# Antibody variants against a Rhodobacterales aldolase

A lysine stood out at this site on 2,4-dihydroxyhept-2-ene-1,7-dioic acid aldolase from Rhodobacterales. It sat where a histidine-bearing helix gave way to a loop, offering both a charged tip and a long hydrocarbon stem. The binder was an antibody Fv.

Target sequence: MLTASAYLETANGSKYLQQLCKHFAHKVPVEYDATSAKAAMPAGPATMQADENGLHMVVTAEDDATMKRAKFVFEDHLKKFAFREPFDSLDWTDGTAGEAAA

Starting Fv: VH: EVQLVQSGAEVKKPGASVKVSCKASGYTFTKHAMHWVRQAPGQGLEWIGGIAPKYGDAKYRQKFQGRVTMTADTSTSTVYMELSSLRSEDTAVYYCARLSYIRLRGYYVVVIDVWGQGTLVTVSS VL: DVQVTQSPSSLSASVGDRVTITCRSSQSLIDYFFLTTLSWYLHKPGKAPQLLIYEASNRASGVPDRFSGSGSGTDFTLTISSLQPEDFATYYCMQDRDDPSTFGQGTKVEIK

Here is the predicted structure of the unmutated complex.
């Protein structure tokens, strides 16, 4: 199981975390509060942590092609929610984040 | 066995509201989203929206936005769909339907696997 | 909205016949996860709909081997290899690539 992580600097980390979870909830199981989230995404378990400085995201997938999709899903939706503070892309770091719980 | 049991048929006048219930059993209620789909006479199936019961997060088809509200009561394992400002074209059989997650190799596929028996709502003037 | 259109709207066939129903999508049904987000349902009057096929070609649990699905992208087919009396029903394809989920208009299969 491959892992990748990214961090978005923003004062709105908790807001975006909750928006992402609410958006996916009608399709996938999510557990979340204002600062933490777990989502059983099709590609693999994903997690988020929000603090006052930003939003940390971890995605998992079984291969490189599926990992690209997992990254794209989070990046694409986050861009839509953060249109008032736009960003080009997330800086994903592959590996070493540990296994996400299902 | 997984079961979804809906409330009984309703007759309403135009402009009224209707609230249909769907009681779930045989699974962990908060781990599965519930969708609502309707079928008007002589028509096909039409998706209305869905709700994730754990926190009450709901998403609605745009044509119903503002007229539909979905809620969940985790203590009774029951979801509700309320449709307001009823019109004659809202006459339909309304189904609740559970989402399930099927492991397929390295990913999960999301499907609607279990449906309720349907609730006929008739809107007549 | 992504639309799916079925063909034919209805058909009559005899027990034992091979029946083919097609579903055409206005857009590719490969989603962001590169999953083919098309399913097939069987619906009889007065009964709940029943899942037959998911992800274009996978039979749901308990669905007989005579049902098969194929296709990718925009063109999909449900095949019943040897029609049985209990297969009289309306069949729907459904896309779940994008919200809202949409169903085809249905194909009514009548047994001669």
């Amino acid at each position: 199981m491959l892992t990748a992580s990214a961090y978005l600097e923003t004062a709105n980390g908790s807001k975006y975390l909750q928006q992402l979870c609410k958006h996916f909830a009608h399709k996938v199981p999510v557990e979340y509060d204002a600062t933490s989230a777990k989502a059983a995404m099709p590609a693999g378990p994903a997690t988020m942590q929000a603090d006052e400085n930003g939003l940390h995201m971890v995605v998992t997938a079984e291969d490189d092609a599926t990992m690209k999709r997992a990254k794209f899903v989070f990046e694409d939706h986050l861009k839509k929610f953060a249109f008032r503070e736009p960003f080009d892309s997330l800086d994903w770091t592959d590996g070493t984040a540990g296994e996400a719980a299902a | 066995e997984v079961q979804l049991v809906q409330s009984g048929a309703e007759v309403k006048k135009p402009g009224a509201s209707v609230k249909v219930s769907c009681k779930a059993s045989g699974y962990t209620f908060t781990k599965h989203a519930m969708h609502w789909v309707r079928q008007a006479p002589g028509q096909g199936l039409e998706w209305i929206g869905g709700i994730a019961p754990k926190y009450g997060d709901a998403k609605y088809r745009q044509k119903f936005q503002g007229r539909v509200t979905m809620t969940a009561d985790t203590s009774t394992s029951t979801v509700y769909m309320e449709l307001s400002s009823l019109r004659s074209e809202d006459t339909a059989v309304y189904y609740c339907a559970r989402l399930s997650y099927i492991r397929l190799r390295g990913y999960y596929v999301v499907v609607i696997d279990v449906w309720g028996q349907g609730t006929l709502v008739t809107v007549s003037s | 909205d992504v639309q799916v259109t079925q063909s034919p709207s209805s058909l009559s066939a005899s027990v034992g016949d091979r029946v083919t129903i097609t579903c055409r999508s206005s857009q590719s049904l490969i989603d962001y996860f590169f999953l083919t987000t098309l399913s097939w349902y069987l619906h009889k009057p007065g009964k709940a709909p029943q899942l037959l096929i998911y992800e274009a070609s996978n039979r749901a649990s308990g669905v007989p081997d005579r049902f098969s699905g194929s296709g990718s992208g925009t063109d999909f087919t449900l095949t019943i290899s040897s029609l049985q009396p209990e297969d009289f029903a309306t069949y729907y394809c459904m896309q779940d690539r994008d919200d809202p989920s949409t169903f085809g208009q249905g194909t009514k299969v009548e047994i001669k």

All structures and binding effects described here were computed, and none was measured. Numbering runs sequentially along each chain and follows no antibody scheme. Binder residues are marked heavy-chain or light-chain, and unmarked residues, such as that lysine, Lys27, belong to the target. Each round began from the incumbent, the best design up to that point.

## Round 1: heavy-chain D57Y

Tyrosine replaced heavy-chain Asp57 in CDR-H2, which had formed a salt bridge with Lys22, touched Ala25 and hydrogen-bonded to the target's Tyr32. Once D57Y was made, the binder was predicted to grip the target more loosely than the incumbent did.

The tyrosine could not be placed reliably. The mutation probably gave up a charge pair without adequate compensation, and the starting design stayed.

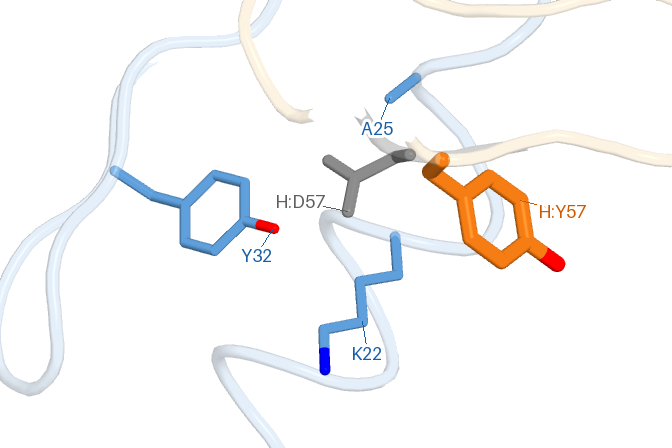
Heavy-chain D57Y, with the old side chain in gray, the new one in orange, and target Lys22, Ala25 and Tyr32 in blue. The close-ups each come from a single predicted structure, whose polar contacts are dashed; the description keeps to bonds found in a majority of the models.

## Round 2: heavy-chain V110Y

Heavy-chain Val110 in CDR-H3, which only grazed Lys27 and Val28, became tyrosine. The modelled interaction benefited greatly, and this variant became the incumbent.

The ring lay against Lys27, suggesting that a broad aromatic face covered the lysine's stem better than a short valine could. Elsewhere, heavy-chain Tyr101 gained packing and a hydrogen bond at Ala40, and heavy-chain Lys31 reached Pro29. Contacts with Glu31 and a hydrogen bond to the His26 backbone were lost, so the effect was not purely local.

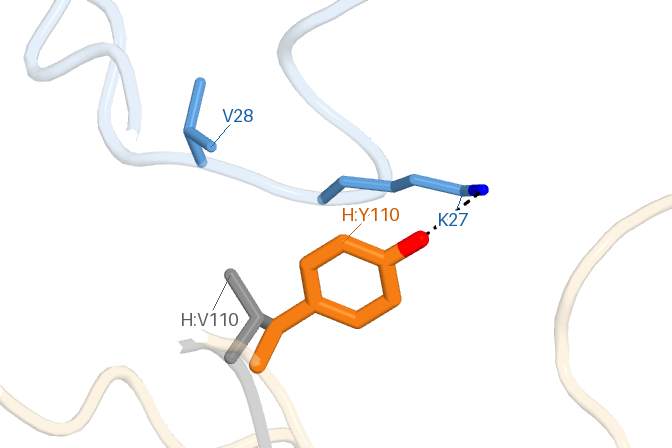
Heavy-chain V110Y with target Lys27 and Val28.

## Round 3: heavy-chain Y101V+G106A

Both mutations fell in CDR-H3. Heavy-chain Tyr101 had covered Val28, Pro29 and Ala40 and hydrogen-bonded to the backbone of Ala40 and Met41, while heavy-chain Gly106 had skimmed Pro42, Ala43 and Glu62. The prediction, in short, was likely worse binding, and the pair was dropped.

The valine held no lasting contact, the alanine stayed peripheral, and heavy-chain Tyr110 came off Lys27. New contacts from heavy-chain Tyr107 to Thr66 and Arg69 did not make up the difference. Losing the tyrosine's ring and hydroxyl was the likelier cause, though neither mutation was tested alone.

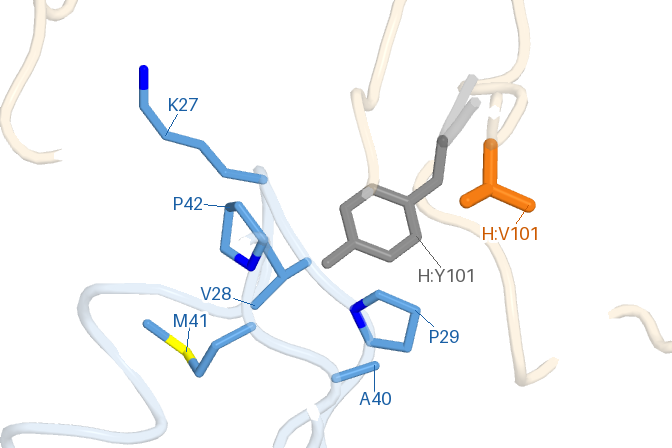
Heavy-chain Y101V with target Val28, Pro29, Ala40 and Met41.

## Round 4: heavy-chain A52V+R105S

Heavy-chain Ala52 in CDR-H2 had rested on Ala25, whereas heavy-chain Arg105 in CDR-H3 had no consistent partner on the target. Relative to the incumbent, A52V+R105S was predicted to bind better, and both mutations were carried forward.

The valine spanned Ala25 and His26, while the serine remained unengaged. A slightly larger nonpolar side chain may have fitted the helix more snugly, but a contribution from removing the arginine could not be excluded.

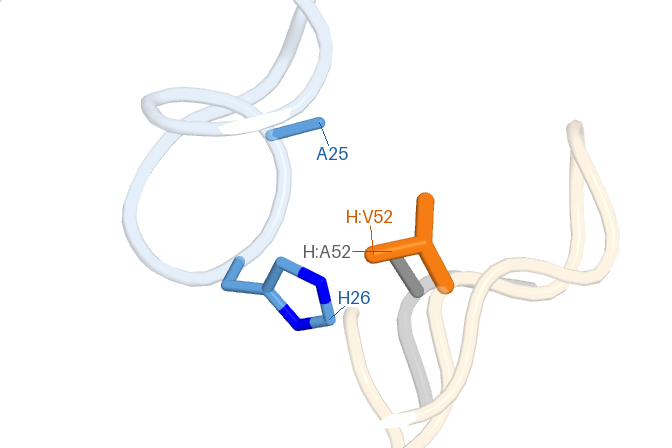
Heavy-chain A52V with target Ala25 and His26.

## Round 5: heavy-chain Y110R + light-chain Y32L

Heavy-chain Tyr110 had leaned on Lys27. Light-chain Tyr32 in CDR-L1 had nestled among His23, Phe24 and His77, with a hydrogen bond to His23. After the changes to arginine and leucine, the binder showed a loss in computed affinity, and neither was kept.

The arginine still touched Lys27, bringing like charges together. The leucine met Phe72 and Val73 instead of the aromatic cluster, and neighbouring light-chain Phe33 lost Lys27 and Val28. Either charge repulsion or the altered CDR-L1 packing could have been responsible.

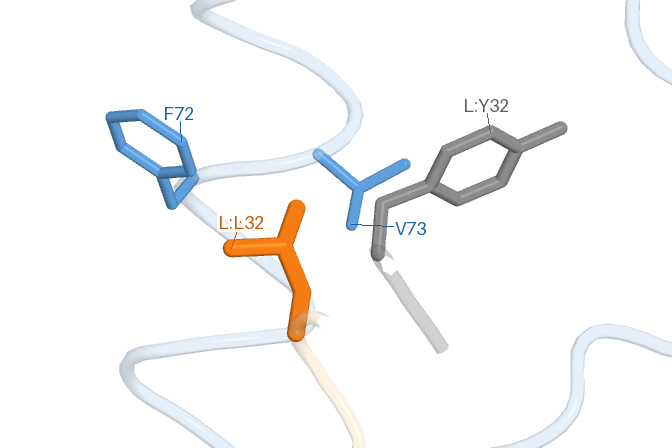
Light-chain Y32L with target Phe72 and Val73, the old binder laid onto the new pose.

## Round 6: heavy-chain V52W

Tryptophan replaced heavy-chain Val52, which had contacted Ala25 and His26. The mutation weakened predicted binding, so valine stayed.

The indole lay against Pro29 instead. Heavy-chain Lys54 gained a salt bridge to Glu31, but heavy-chain Tyr55 lost its hold on the target's Tyr32, and heavy-chain Asp57 its packing against Lys22. The ring was probably too large for the space beside the helix and shifted CDR-H2.

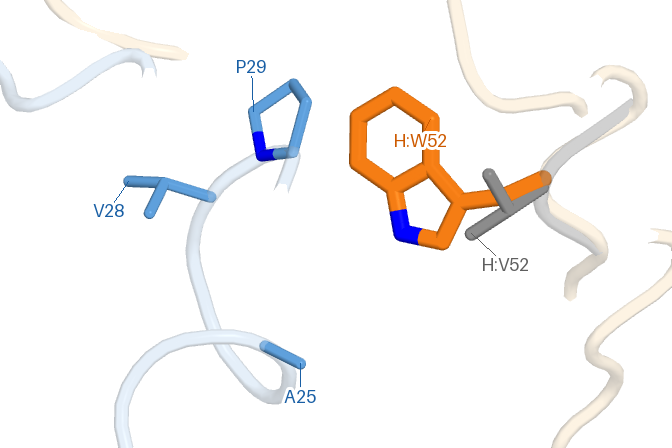
Heavy-chain V52W with target Ala25, Val28 and Pro29, the old binder laid onto the new pose.

## Round 7: heavy-chain V52A+Y108W

Heavy-chain Val52, against Ala25 and His26, returned to alanine. Heavy-chain Tyr108 in CDR-H3, joined to Pro42 by a hydrogen bond between backbones, became tryptophan. With both in place, the binder was expected to hold the target far more loosely than the incumbent, which was retained.

The alanine reached only Ala25, and the tryptophan preserved the backbone bond. Losing the His26 contact may have contributed, but the contacts did not explain so large a drop.

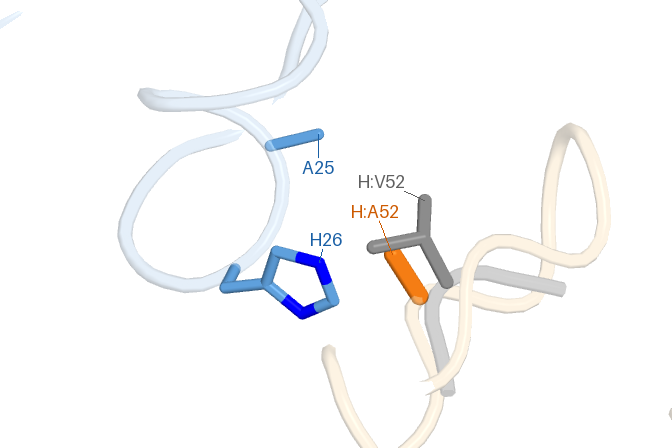
Heavy-chain V52A with target Ala25 and His26.

## Round 8: heavy-chain D57W

Heavy-chain Asp57, the salt-bridge partner of Lys22, became tryptophan. The modelled interaction was essentially unaffected, and the incumbent kept its aspartate.

The indole spread over the target's Cys21, Lys22, Ala25 and Tyr32. This wider packing apparently repaid the lost charge pair, as tyrosine had not in round 1.

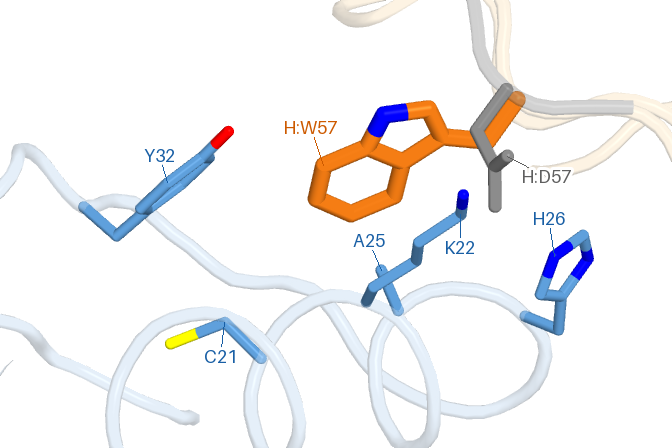
Heavy-chain D57W with target Cys21, Lys22, Ala25, His26 and Tyr32.

## Round 9: heavy-chain Y110E + light-chain F34H

Glutamate replaced heavy-chain Tyr110 over Lys27, and histidine replaced light-chain Phe34, a CDR-L1 residue lying against Arg69 and Phe72. In brief, much worse binding was predicted, and the pair was discarded.

Neither new residue had a dependable modelled position. An acid near a lysine might look attractive, but any attraction evidently failed to offset the combined loss of two large, mostly nonpolar rings.

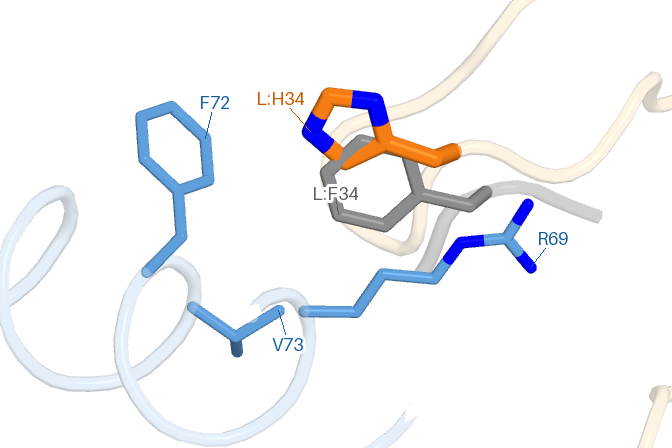
Light-chain F34H with target Arg69, Phe72 and Val73.

## Round 10: heavy-chain G106H+Y110D

Heavy-chain Gly106, at the fringe of Pro42, Ala43 and Glu62, became histidine, and heavy-chain Tyr110, on Lys27, became aspartate. Compared with the incumbent, the variant was predicted to bind far worse and was set aside.

Its pose was too uncertain to assign contacts. Aspartate offers little surface to a lysine's stem, and replacing glycine can restrict a loop, so either mutation might have been costly.

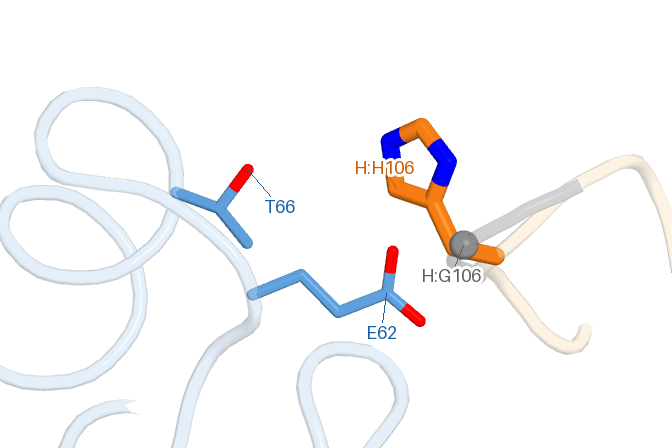
Heavy-chain G106H with target Glu62 and Thr66.

## Round 11: heavy-chain Y110V + light-chain R97K

Both positions bordered Lys27: heavy-chain Tyr110 had pressed against it, while light-chain Arg97 in CDR-L3 had only brushed it. After the changes to valine and lysine, predicted affinity fell below that of the incumbent, which stayed.

The valine still contacted Lys27, and the new lysine was as marginal as the arginine. The valine's smaller surface seemed the likelier cause, although this round did not separate the two.

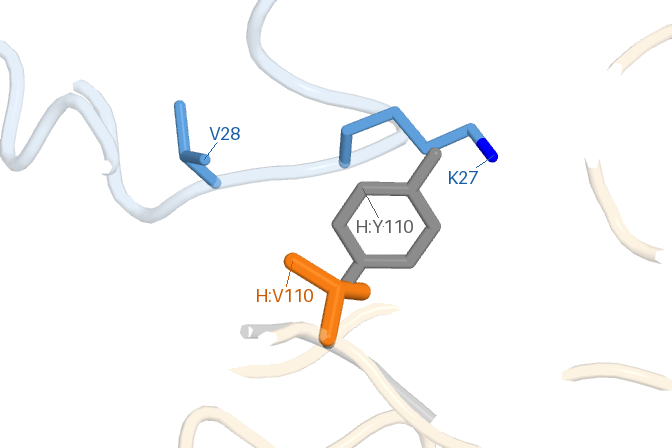
Heavy-chain Y110V with target Lys27 and Val28.

## Round 12: heavy-chain K31R+K54R

Two lysines became arginines. Heavy-chain Lys31 in CDR-H1 had by now only faint contact with Pro29 and Glu31, as had heavy-chain Lys54 in CDR-H2 with Val30 and Glu31. The computed interaction benefited, and the double mutant became the incumbent.

Heavy-chain Arg31 settled against Pro29 and heavy-chain Arg54 against Glu31. Charge was unchanged and no new salt bridge appeared, so arginine's longer reach and flat end probably improved packing. How the two shared the gain was unresolved.

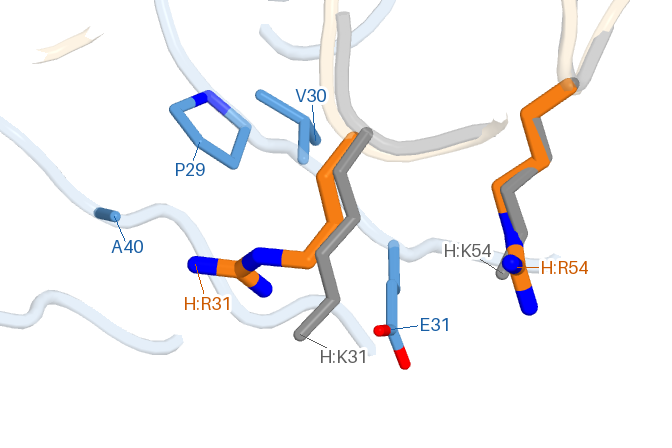
Heavy-chain K31R+K54R with target Pro29, Val30, Glu31 and Ala40.

## Round 13: heavy-chain Y110V

Heavy-chain Tyr110, still against Lys27, reverted to valine with no accompanying mutation. This weakened predicted binding, and tyrosine was retained.

The valine scarcely reached Lys27. Together with round 2, this isolated the preference for tyrosine in two different backgrounds and supported the idea that covering the lysine mattered.

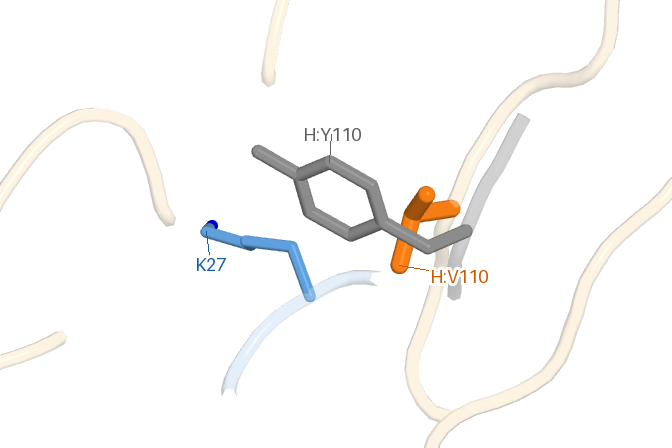
Heavy-chain Y110V with target Lys27.

## Round 14: heavy-chain D57T+Y108L

Heavy-chain Asp57 had paired with Lys22 and, in this incumbent, hydrogen-bonded to His26. Heavy-chain Tyr108 had held Pro42 through its backbone. Once they became threonine and leucine, the binder's predicted grip was far looser, and the incumbent remained.

No trustworthy placement emerged for either residue. Threonine had neither aspartate's charge nor tryptophan's breadth, a plausible liability. However, round 7 had also replaced heavy-chain Tyr108 and fallen sharply, so that side chain may have helped shape CDR-H3.

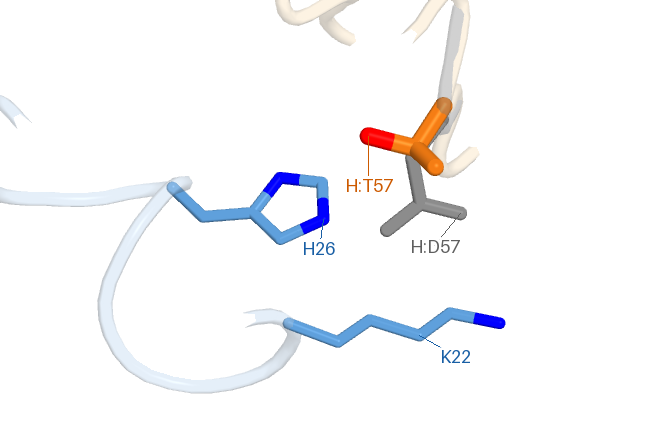
Heavy-chain D57T with target Lys22 and His26, the variant laid onto the earlier design's pose.

## Round 15: heavy-chain G106K + light-chain Y32I

Lysine replaced heavy-chain Gly106, which lightly met Pro42, Ala43 and Glu62. Isoleucine replaced light-chain Tyr32, the partner of His23, Phe24 and His77. The computed verdict was likely worse binding, and neither mutation was adopted.

The lysine lay along Glu62 and formed a salt bridge with Asp63. The isoleucine kept Phe24 and His77 but lost His23, including the hydrogen bond. That loss, or the cost of replacing a flexible glycine, may have outweighed the new charge pair.

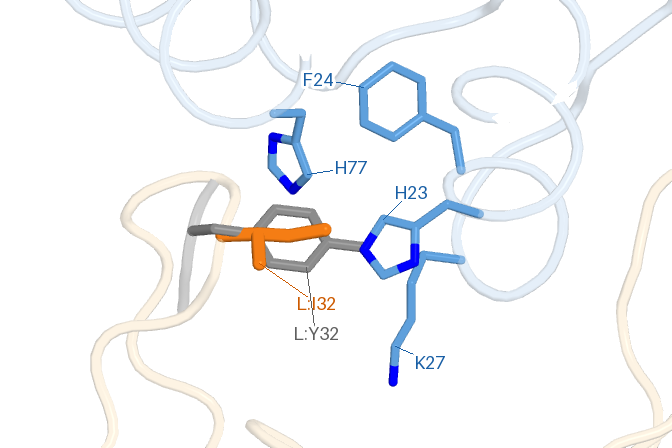
Light-chain Y32I with target His23, Phe24, Lys27 and His77.

## Round 16: heavy-chain R54T + light-chain R97Y

Heavy-chain Arg54, resting on Glu31, became threonine, and light-chain Arg97, just within reach of Lys27, became tyrosine. Relative to the incumbent, the variant was predicted to bind far worse and was not kept.

The threonine made no sustained contact, and the tyrosine remained marginal. Heavy-chain Asp57 gained packing against His26 but lost its salt bridge to Lys22. A loosened CDR-H2 could explain the drop, though the light-chain mutation might have shared in it.

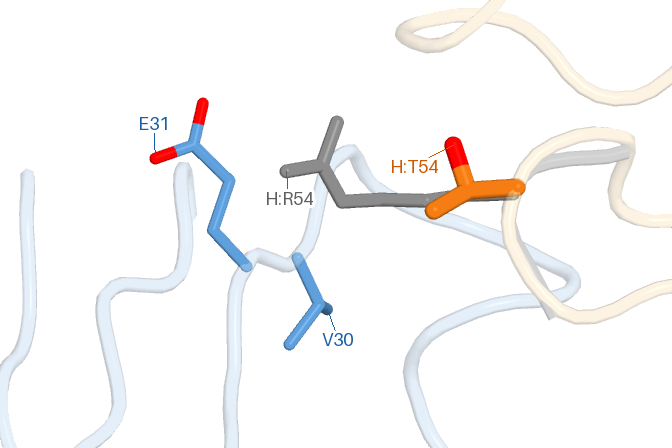
Heavy-chain R54T with target Val30 and Glu31.

## The final design and what the predictions favored

The best design was the round 12 variant, carrying heavy-chain K31R+A52V+K54R+R105S+V110Y. It ranked far above the start in predicted binding, and its interface was modelled with confidence.

Final Fv: VH: EVQLVQSGAEVKKPGASVKVSCKASGYTFTRHAMHWVRQAPGQGLEWIGGIVPRYGDAKYRQKFQGRVTMTADTSTSTVYMELSSLRSEDTAVYYCARLSYIRLSGYYVYVIDVWGQGTLVTVSS VL: DVQVTQSPSSLSASVGDRVTITCRSSQSLIDYFFLTTLSWYLHKPGKAPQLLIYEASNRASGVPDRFSGSGSGTDFTLTISSLQPEDFATYYCMQDRDDPSTFGQGTKVEIK

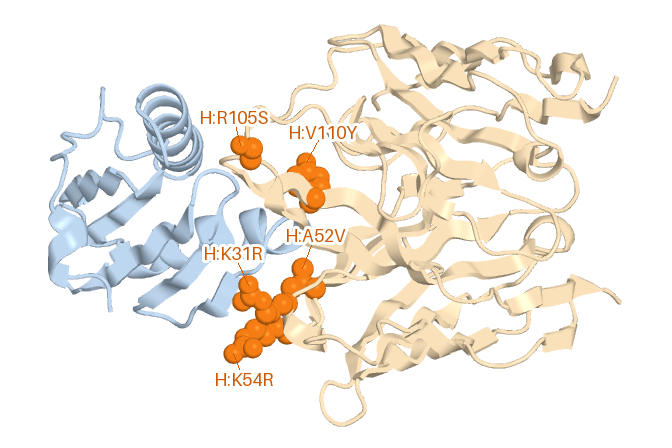
The whole final complex, with the target in pale blue, the binder in pale orange, and side chains that differ from the start as orange spheres.

The predictions favored surrounding Lys27, with packing from heavy-chain Tyr110, heavy-chain Leu99 and light-chain Phe33 and a salt bridge from light-chain Asp96. Aromatic rings carried much of the rest: heavy-chain Tyr101 across Val28, Pro29 and Ala40, heavy-chain Tyr55 on the target's Tyr32, light-chain Tyr32 among His23, Phe24 and His77, and light-chain Phe34 against Arg69 and Phe72. Heavy-chain Arg103 paired with Glu62, and the backbone of heavy-chain Tyr108 held Pro42.

On the heavy chain, they also favored a modest nonpolar side chain at position 52 and arginines at 31 and 54, although these gains came in pairs. Position 57 did about equally well with aspartate's charge or tryptophan's broad face beside Lys22.

The clearest things to avoid, each tested alone, were valine at heavy-chain 110, tryptophan at heavy-chain 52 and tyrosine at heavy-chain 57. On the less direct evidence of paired mutations, the predictions also disfavored a charge at heavy-chain 110, a short side chain at heavy-chain 54, and replacing heavy-chain Tyr101, Gly106 or Tyr108 or light-chain Tyr32 or Phe34.